Fitting a nanobody to a charged and partly oily face of MIF

A protein surface that mixes charged and oily side chains poses a chemical problem. Its charged groups give up water reluctantly and need polar partners in return, while its hydrocarbon must be covered without crowding. The site considered here, on macrophage migration inhibitory factor (MIF) from Eubacteriales, is such a surface, with acidic, basic and hydrophobic residues spread over helices and adjoining loops.

The target sequence is: MPRITVKTNVFLNREKKYRMTLEFKEAIELIPCEKASFVMADFEDEAFMLFGDEAASDPCAAIEVAVIQDAIDKYDKEIFVQVLARMTETVMKYTQIPEDRIFAYYRNSPLWTYKRQDIIGTLVHV

The binder, a nanobody of 112 residues, starts as: EVQLVESGGGLVQAGGSLRLSCVASGITISDRSMAWYRQPPGNERDWVATIGRSLAAYADSVKGRFTVSRDNAKNTLYLQMNSLEPEDTATYYCWDGWDDIWGQGTLVTVSS

Predicted complex (target, then binder):
């Protein structure tokens, strides 16, 4: 069950956030055990962020994808890298942020609950 | 009962082509992600390709040579393999990651 957070110092209106979420859902479907209907995306736009520039507010972003640790260990890293690359392309498309000012990474979470049940080691299905 | 049945494997010369099929029953493949994996002799299963509803992704080793597709009306997943190399020799499996169900596999042997 991926949770996707985009933090950026660029403004994103509601329509852009919605369209970006649709593209993130398509990218997540490339991971065989993941369902787009379980994607939760949130956006922290107009954030105060410094990246390489002490006084500049040059555009930048970070993409965090929280996943169950077992999913990353079970499947080839290549597919996970390709998923993050597509999410980076989406952020570039809607923000015009240059690629070299965007980080994308997975955050491993060893313990998850859904519907008040432990889901570690179990793939979530729709 | 969910069942995946691969077919289309065989012996082929290097440079040749094959198309693998995976017929699914007990599930509908149209709105879920499906994948192809392969297991070379004496090795672990390796990811080959994934197809979602609108996108496909490929392992670097097969990109440009292999194409994954599906026919939703026939509930069938395909893998078109072109420009085959001896390193493509493996048993090929389709996989439904939602239910964690594998097919029985179909053997592809690529001779030099």
């Amino acid at each position: 069950m991926p949770r996707i957070t985009v933090k950026t110092n660029v403004f994103l209106n509601r329509e852009k956030k919605y369209r970006m979420t649709l593209e993130f859902k398509e990218a997540i479907e490339l991971i065989p055990c993941e369902k787009a209907s379980f994607v939760m995306a949130d956006f922290e736009d107009e954030a105060f962020m410094l990246f390489g520039d002490e006084a500049a507010s040059d555009p930048c972003a970070a993409i965090e994808v929280a996943v169950i640790q077992d999913a990353i260990d079970k499947y080839d890293k290549e597919i996970f890298v390709q998923v993050l690359a597509r999410m980076t392309e989406t952020v570039m498309k809607y923000t015009q942020i240059p690629e070299d000012r965007i980080f994308a990474y997975y955050r491993n979470s060893p313990l998850w609950t859904y519907k008040r049940q432990d889901i570690i080691g179990t793939l979530v299905h729709v | 009962e969910v069942q995946l049945v691969e077919s289309g494997g065989g012996l082929v010369q290097a440079g040749g082509s094959l198309r693998l099929s995976c017929v699914a029953s007990g599930i509908t493949i149209s709105d879920r992600s499906m994948a192809w994996y392969r297991q070379p002799p004496g090795n672990e299963r390796d990811w080959v390709a994934t197809i979602g509803r609108s996108l496909a992704a490929y392992a670097d080793s097969v990109k440009g040579r292999f194409t994954v597709s599906r026919d939703n009306a026939k509930n069938t997943l395909y893998l078109q393999m072109n420009s085959l190399e001896p390193e493509d020799t493996a048993t090929y499996y389709c996989w439904d990651g939602w239910d964690d169900i594998w097919g029985q596999g179909t053997l592809v042997t690529v001779s030099s």

Positions are numbered sequentially along each chain, not by an antibody convention. All structures and outcomes here are computational predictions, not measurements. Each candidate carries one or more changes to the nanobody and is compared with the incumbent, the best design up to that point.

At the outset, the nanobody's CDR2 lies against MIF's helical residues E26, E29, L30, Q82 and R86. Its framework meets the target's D76, E78 and I79, and CDR3 reaches the target's P32, K35, K74 and Y75.

The candidate S33A/R53K/L55I is disfavored by the calculation. In CDR1, alanine lacks the hydroxyl with which S33 hydrogen bonds to the backbone of MIF's E29. In CDR2, lysine still touches E29 but loses the salt bridge and backbone hydrogen bond of R53, while isoleucine keeps the contacts of L55. The lost polar bonds are a plausible cause, though no change is isolated.

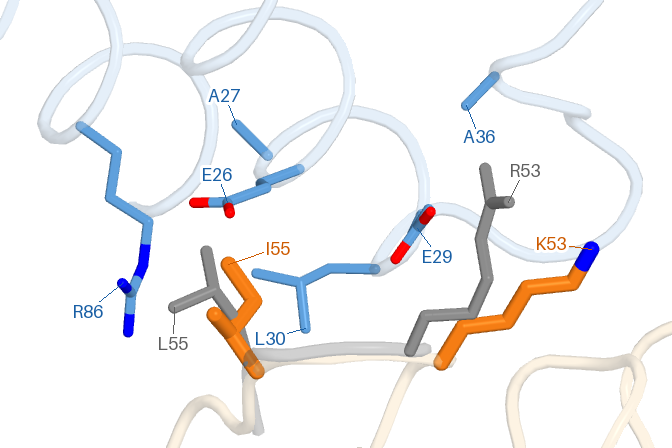
L55I and R53K near MIF's E26, E29, L30 and R86, with old side chains gray, new ones orange and target residues blue. Each close-up shows one of several predicted models, with close polar atoms joined by dashes; some don't hold up in repeat predictions, and the text doesn't count them.

S33R/G52R/A56W is strongly disfavored, and the model cannot place it reliably on the target. Three small residues become large ones, two of them beside MIF's E29 and one at R86, so crowding is a reasonable guess.

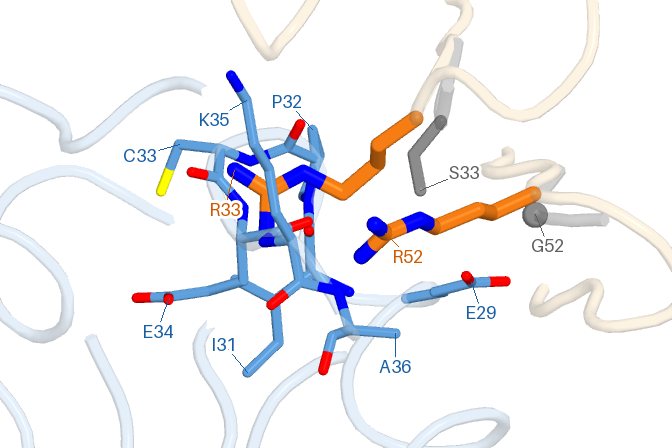
S33R and G52R laid onto the incumbent's pose, near MIF's E29, P32 and C33.

With L55F alone, predicted binding falls sharply. The leucine lies against the target's E26, L30 and R86, whereas the phenylalanine variant finds no dependable binding position. Both side chains are hydrophobic, which suggests that shape matters here: a rigid ring may not fit where a branched chain does.

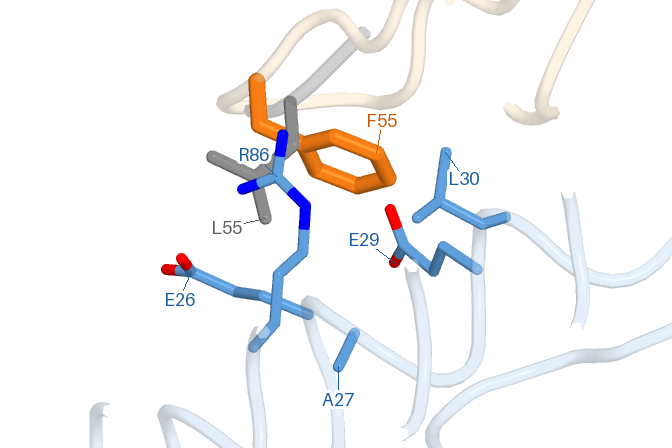
L55F beside MIF's E26, L30 and R86.

The calculation also weighs heavily against S33H/R53K/W98D, leaving its placement uncertain. The changes replace both side chains that bond to MIF's E29, along with the CDR3 tryptophan that covers the target's K35. Aspartate could in principle pair with that lysine, but nothing here shows it doing so.

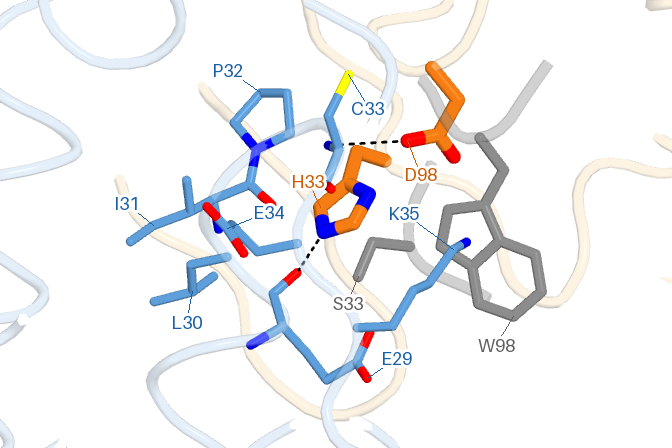
S33H and W98D near MIF's E29, P32 and K35.

S54A/A59R/G97F is favored and becomes the incumbent. Position 54 trades a hydrogen bond to MIF's E26 for simple packing, R59 only brushes the target's D76, E78 and Q82, and F97 settles against its I31 and P32. The binder's S33 loses contact with P32, and W47 loses its backbone bond to D76. Added hydrophobic contact or a positive charge near acids could help, but the credit cannot be divided.

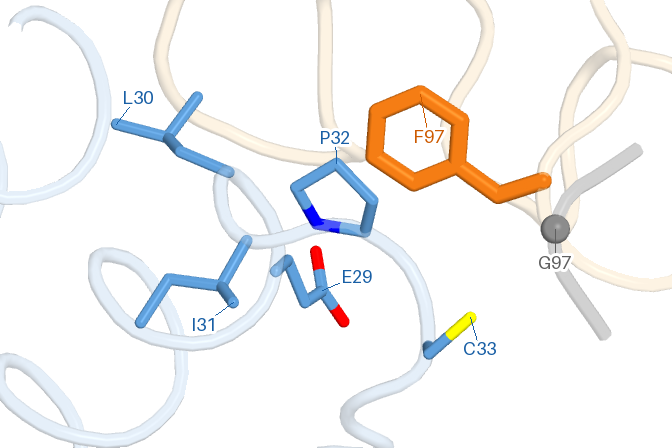
G97F beside MIF's I31 and P32.

A56L is strongly disfavored. The alanine bonds to MIF's R86 through its backbone, which leucine could equally do, yet the variant has no trustworthy docked structure. The contacts do not explain the loss.

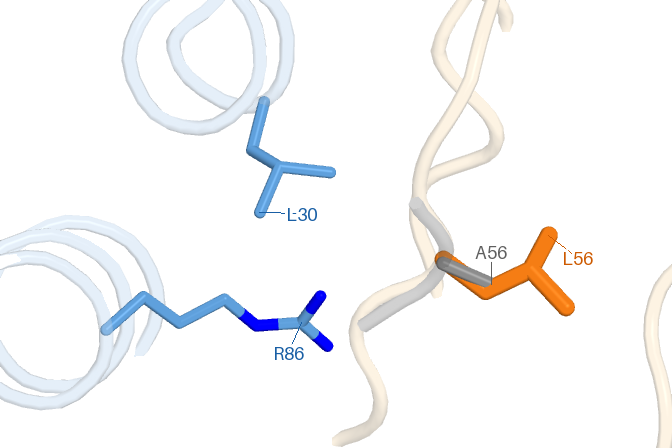
A56L near MIF's L30 and R86.

Toward G52A the calculation is essentially indifferent. The added methyl group turns a glancing approach to MIF's E29 into real contact, and the binder's W47 regains its backbone bond to D76, but the incumbent stands.

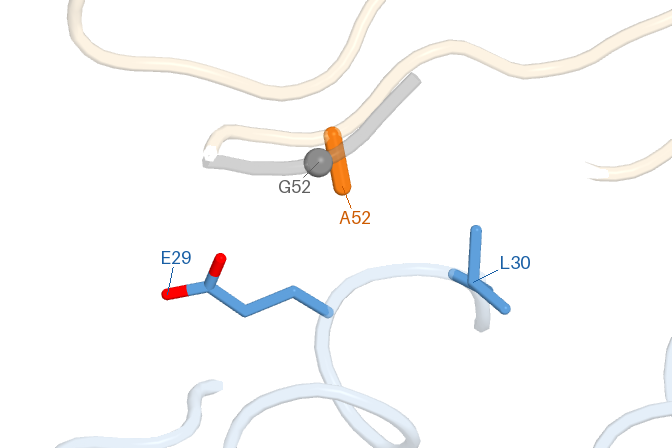
G52A beside MIF's E29 and L30.

The combination G52A/A56L/W95L is favored, and all three changes are carried forward. A52 rests on MIF's E29, L56 keeps the backbone bond to R86, and the smaller L95 in CDR3 leaves the target's P32 and only grazes Y75. Elsewhere in the binder, R59 now forms salt bridges with D76 and E78, W47 bonds to D76, and R53 gives up its packing and backbone bond at E29. Since A56L alone is disfavored and G52A alone neutral, context evidently matters. Removing the tryptophan may let the nanobody settle differently, although W95L is not tested alone.

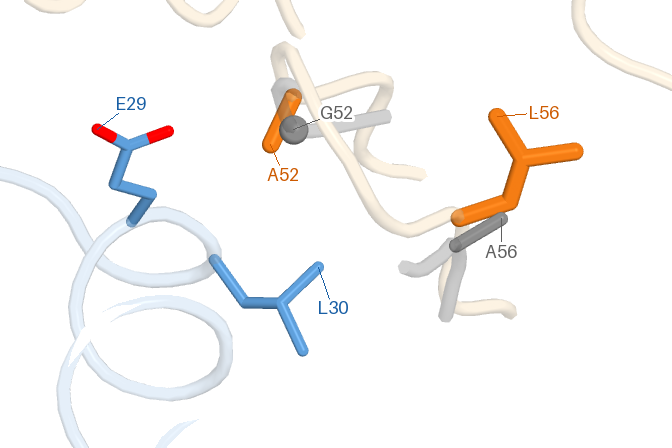
A56L and G52A, with MIF's E29 and L30.

D100G improves predicted binding and gives a new incumbent. This CDR3 aspartate has a salt bridge with MIF's K74 and a hydrogen bond to Y75, while glycine makes no lasting contact. The contacts alone do not account for the gain. The bonds may fail to repay the cost of stripping water from a carboxylate, or glycine may relax the loop.

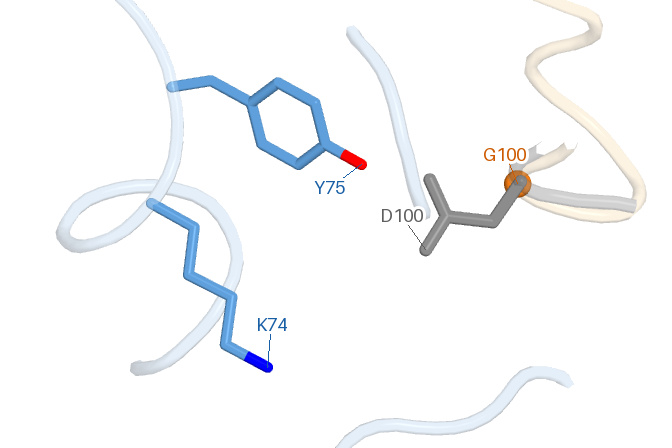
D100G near MIF's K74 and Y75.

T50F is disfavored by a wide margin, with no reliable complex emerging. The threonine in CDR2 touches MIF's L30 and hydrogen bonds to its backbone. Phenylalanine cannot make that bond and is probably too large for the space.

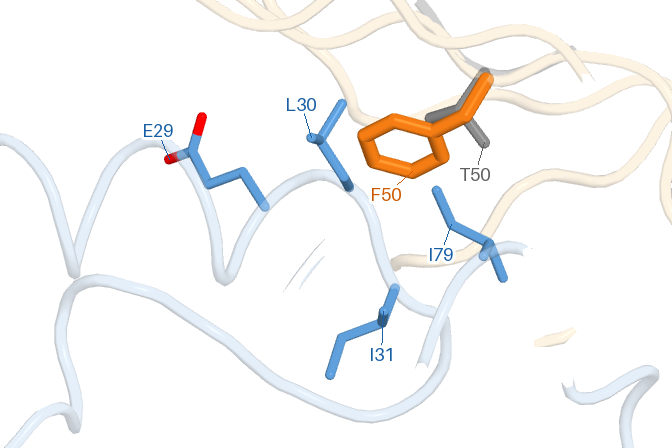
T50F laid onto the incumbent's pose, near MIF's L30 and I79.

For L55W, the calculation returns a large loss. Tryptophan keeps contact with MIF's E26 and L30 and adds a hydrogen bond to E26. Meanwhile the binder's Y37 gains a bond to the backbone of Y75, and T50 loses its bond to that of L30. As with phenylalanine, the ring may be a poor fit despite the new bonds.

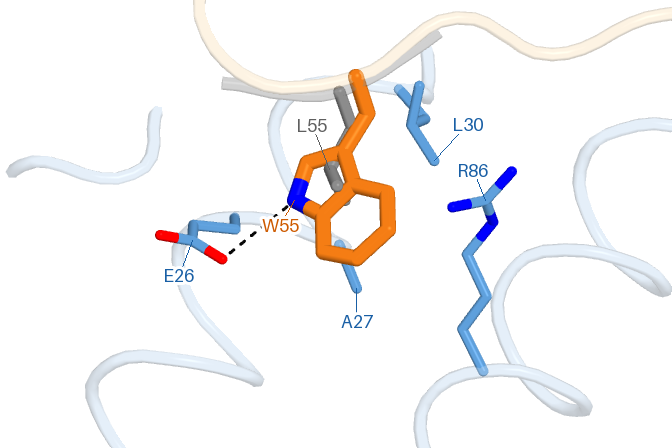
L55W beside MIF's E26, L30 and R86.

F97G, which restores the original glycine, is favored and joins the incumbent. The ring's contact with MIF's I31 and P32 gives way to a hydrogen bond between the backbones of G97 and the target's C33. The binder's L55 regains contact with R86, though T50 loses its bond to L30. Glycine probably lets the main chains approach more closely. A change that arrives in a favored group is thus not necessarily worth keeping.

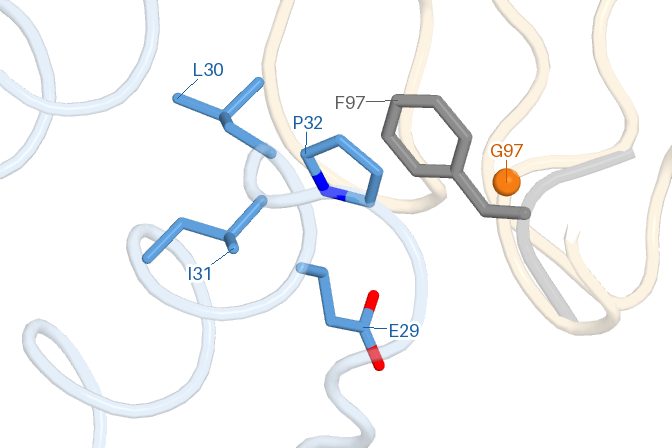
F97G beside MIF's I31 and P32.

The calculation disfavors R53K/A57V/W98H. Lysine again fails to reproduce the salt bridge with MIF's E29, while V57 stays on L30 and H98 stays on K35, adding a backbone bond there. The binder also loses the backbone bonds of L56 to R86 and D60 to E78, and the salt bridge of R59 to E78. These scattered losses suggest a shifted interface.

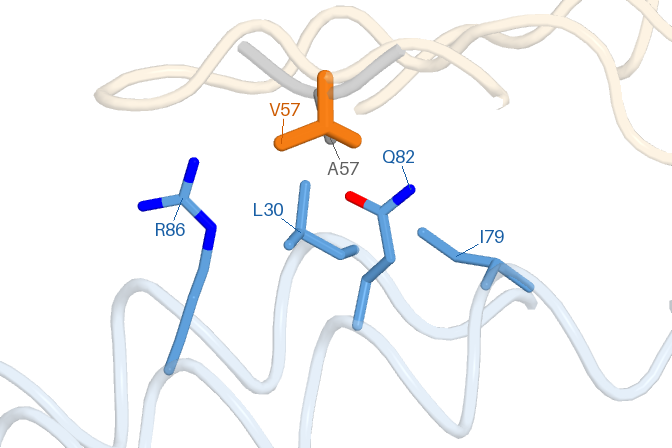
A57V among MIF's L30, I79, Q82 and R86.

L56P is strongly disfavored. The backbone bond to MIF's R86 survives, but the neighboring binder residue L55 loses its contacts with E26, L30 and R86. Proline restricts the backbone and probably bends CDR2 so that the leucine is drawn away.

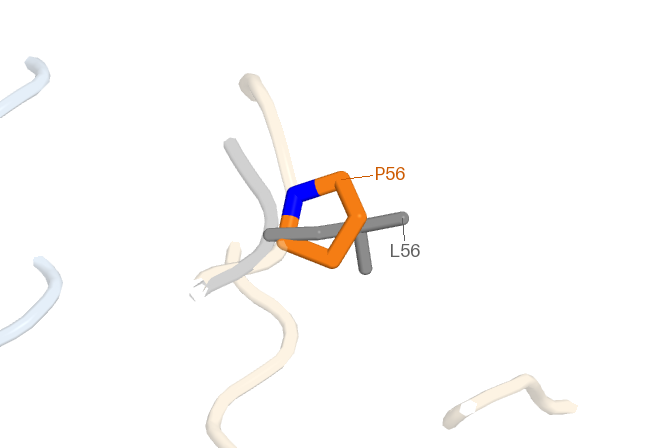
L56P, with no target residue close enough to be drawn.

Predicted binding declines with R53K/L56D/R59F. K53 does not hold MIF's E29, and F59 touches E78 but cannot replace arginine's salt bridges to D76 and E78. D56 keeps the backbone bond to R86 without forming a salt bridge. The binder's D60 loses its bonds to E78 and Q82, while W98 gains one to E29. Losing charge pairs on an acidic surface is a likely explanation.

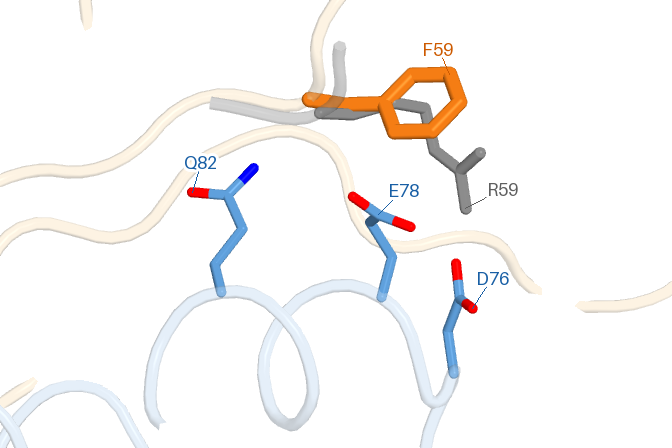
R59F near MIF's D76, E78 and Q82.

L56F/A57S/L95F is likewise disfavored. F56 preserves the backbone bond to MIF's R86, S57 remains against L30, and F95 adds contact with P32 to the leucine's contact with Y75. The contacts give no clear reason, though a hydroxyl beside oily L30 or renewed bulk at position 95 could be costly.

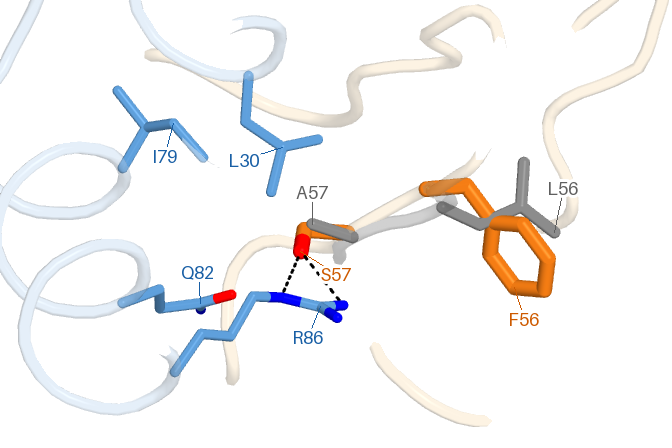
A57S and L56F near MIF's L30, Q82 and R86.

L95R on its own is disfavored by the calculation. Arginine trades contact with MIF's Y75 for a salt bridge to D76. The binder's framework rearranges around it: Y37 engages D76, D46 moves away from that acid, and W47 lets go of it and bonds to the backbone of Y75. The new charge pair apparently does not repay what it displaces.

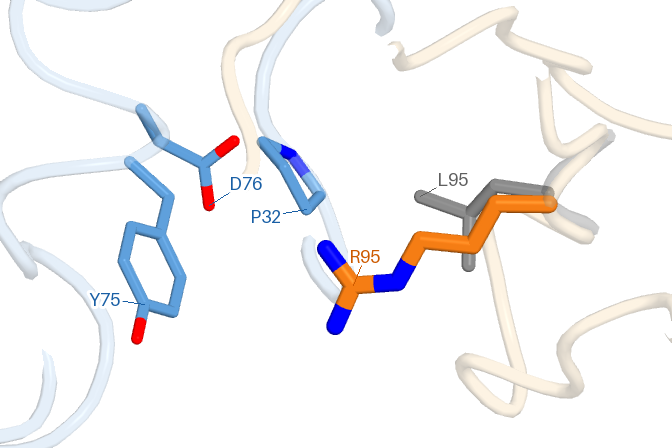
L95R near MIF's P32, Y75 and D76.

Applied to the present incumbent, L55W is disfavored, though less severely than before. Tryptophan keeps the leucine's contacts with MIF's E26, L30 and R86 and again hydrogen bonds to E26. No lost contact explains the result, which is consistent with a preference for leucine's size and shape.

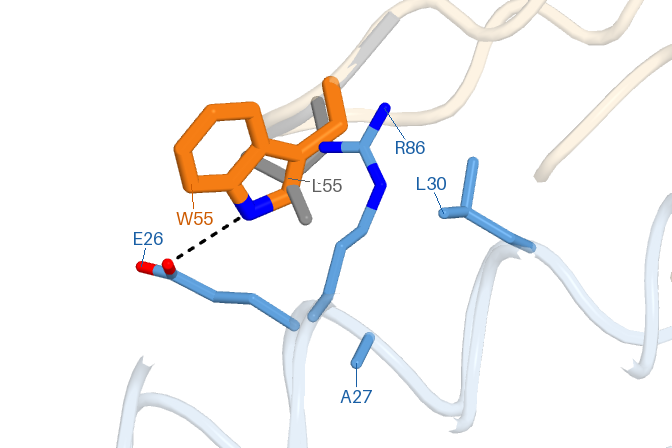
L55W against MIF's E26, L30 and R86.

R53N/L95I/W98L brings a large predicted loss. Asparagine reduces the salt bridge with MIF's E29 to a hydrogen bond, I95 scarcely reaches Y75, and L98 offers K35 a smaller, nonaromatic surface. The binder's A54 also parts from E26, and L55 from R86. Several contacts seem to weaken together, so no single change can be blamed.

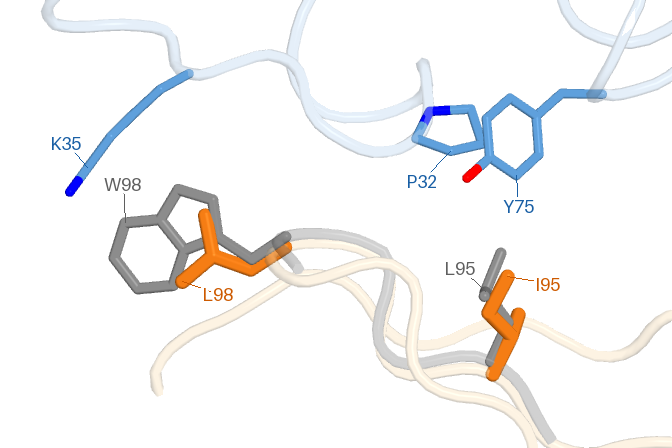
W98L and L95I near MIF's P32, K35 and Y75.

The best design overall is the incumbent established by F97G. It differs from the start by G52A/S54A/A56L/A59R/W95L/D100G, is strongly favored over it by the calculation, and has a confidently modelled interface.

Its sequence is: EVQLVESGGGLVQAGGSLRLSCVASGITISDRSMAWYRQPPGNERDWVATIARALLAYRDSVKGRFTVSRDNAKNTLYLQMNSLEPEDTATYYCLDGWDGIWGQGTLVTVSS

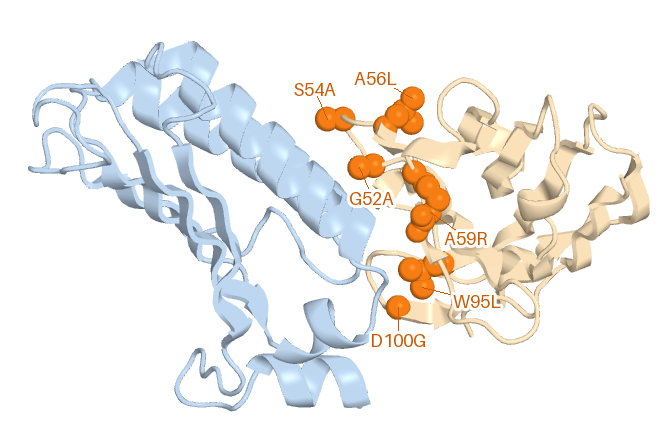
The final complex, with MIF pale blue, the nanobody pale orange and side chains that differ from the start as orange spheres.

Against this target, the predictions favor a CDR2 that covers MIF's L30 with small or moderate side chains: threonine at 50, leucine at 55 and alanine at 57. Alanines at 52 and 54 rest on the target's E29 and E26. Arginines flank this patch, R53 pairing with E29 and R59 with D76 and E78, and S33 bonds to the backbone of E29. Every candidate replacing either arginine or that serine is disfavored, although always alongside other changes.

The binder's main chain carries much of the rest, bonding from positions 47, 56, 58 and 60 to the target's D76, R86, Q82 and E78, respectively, while the W47 ring lies across D76, E78, I79 and Q82. In CDR3, the predictions favor leucine at 95 against MIF's Y75, glycine at 97 beside its C33 and glycine at 100, with tryptophan retained at 98 over K35. They argue against aromatic rings at 50 and 55, proline at 56, arginine at 95, and the assumption that an extra salt bridge or hydrogen bond must improve a design.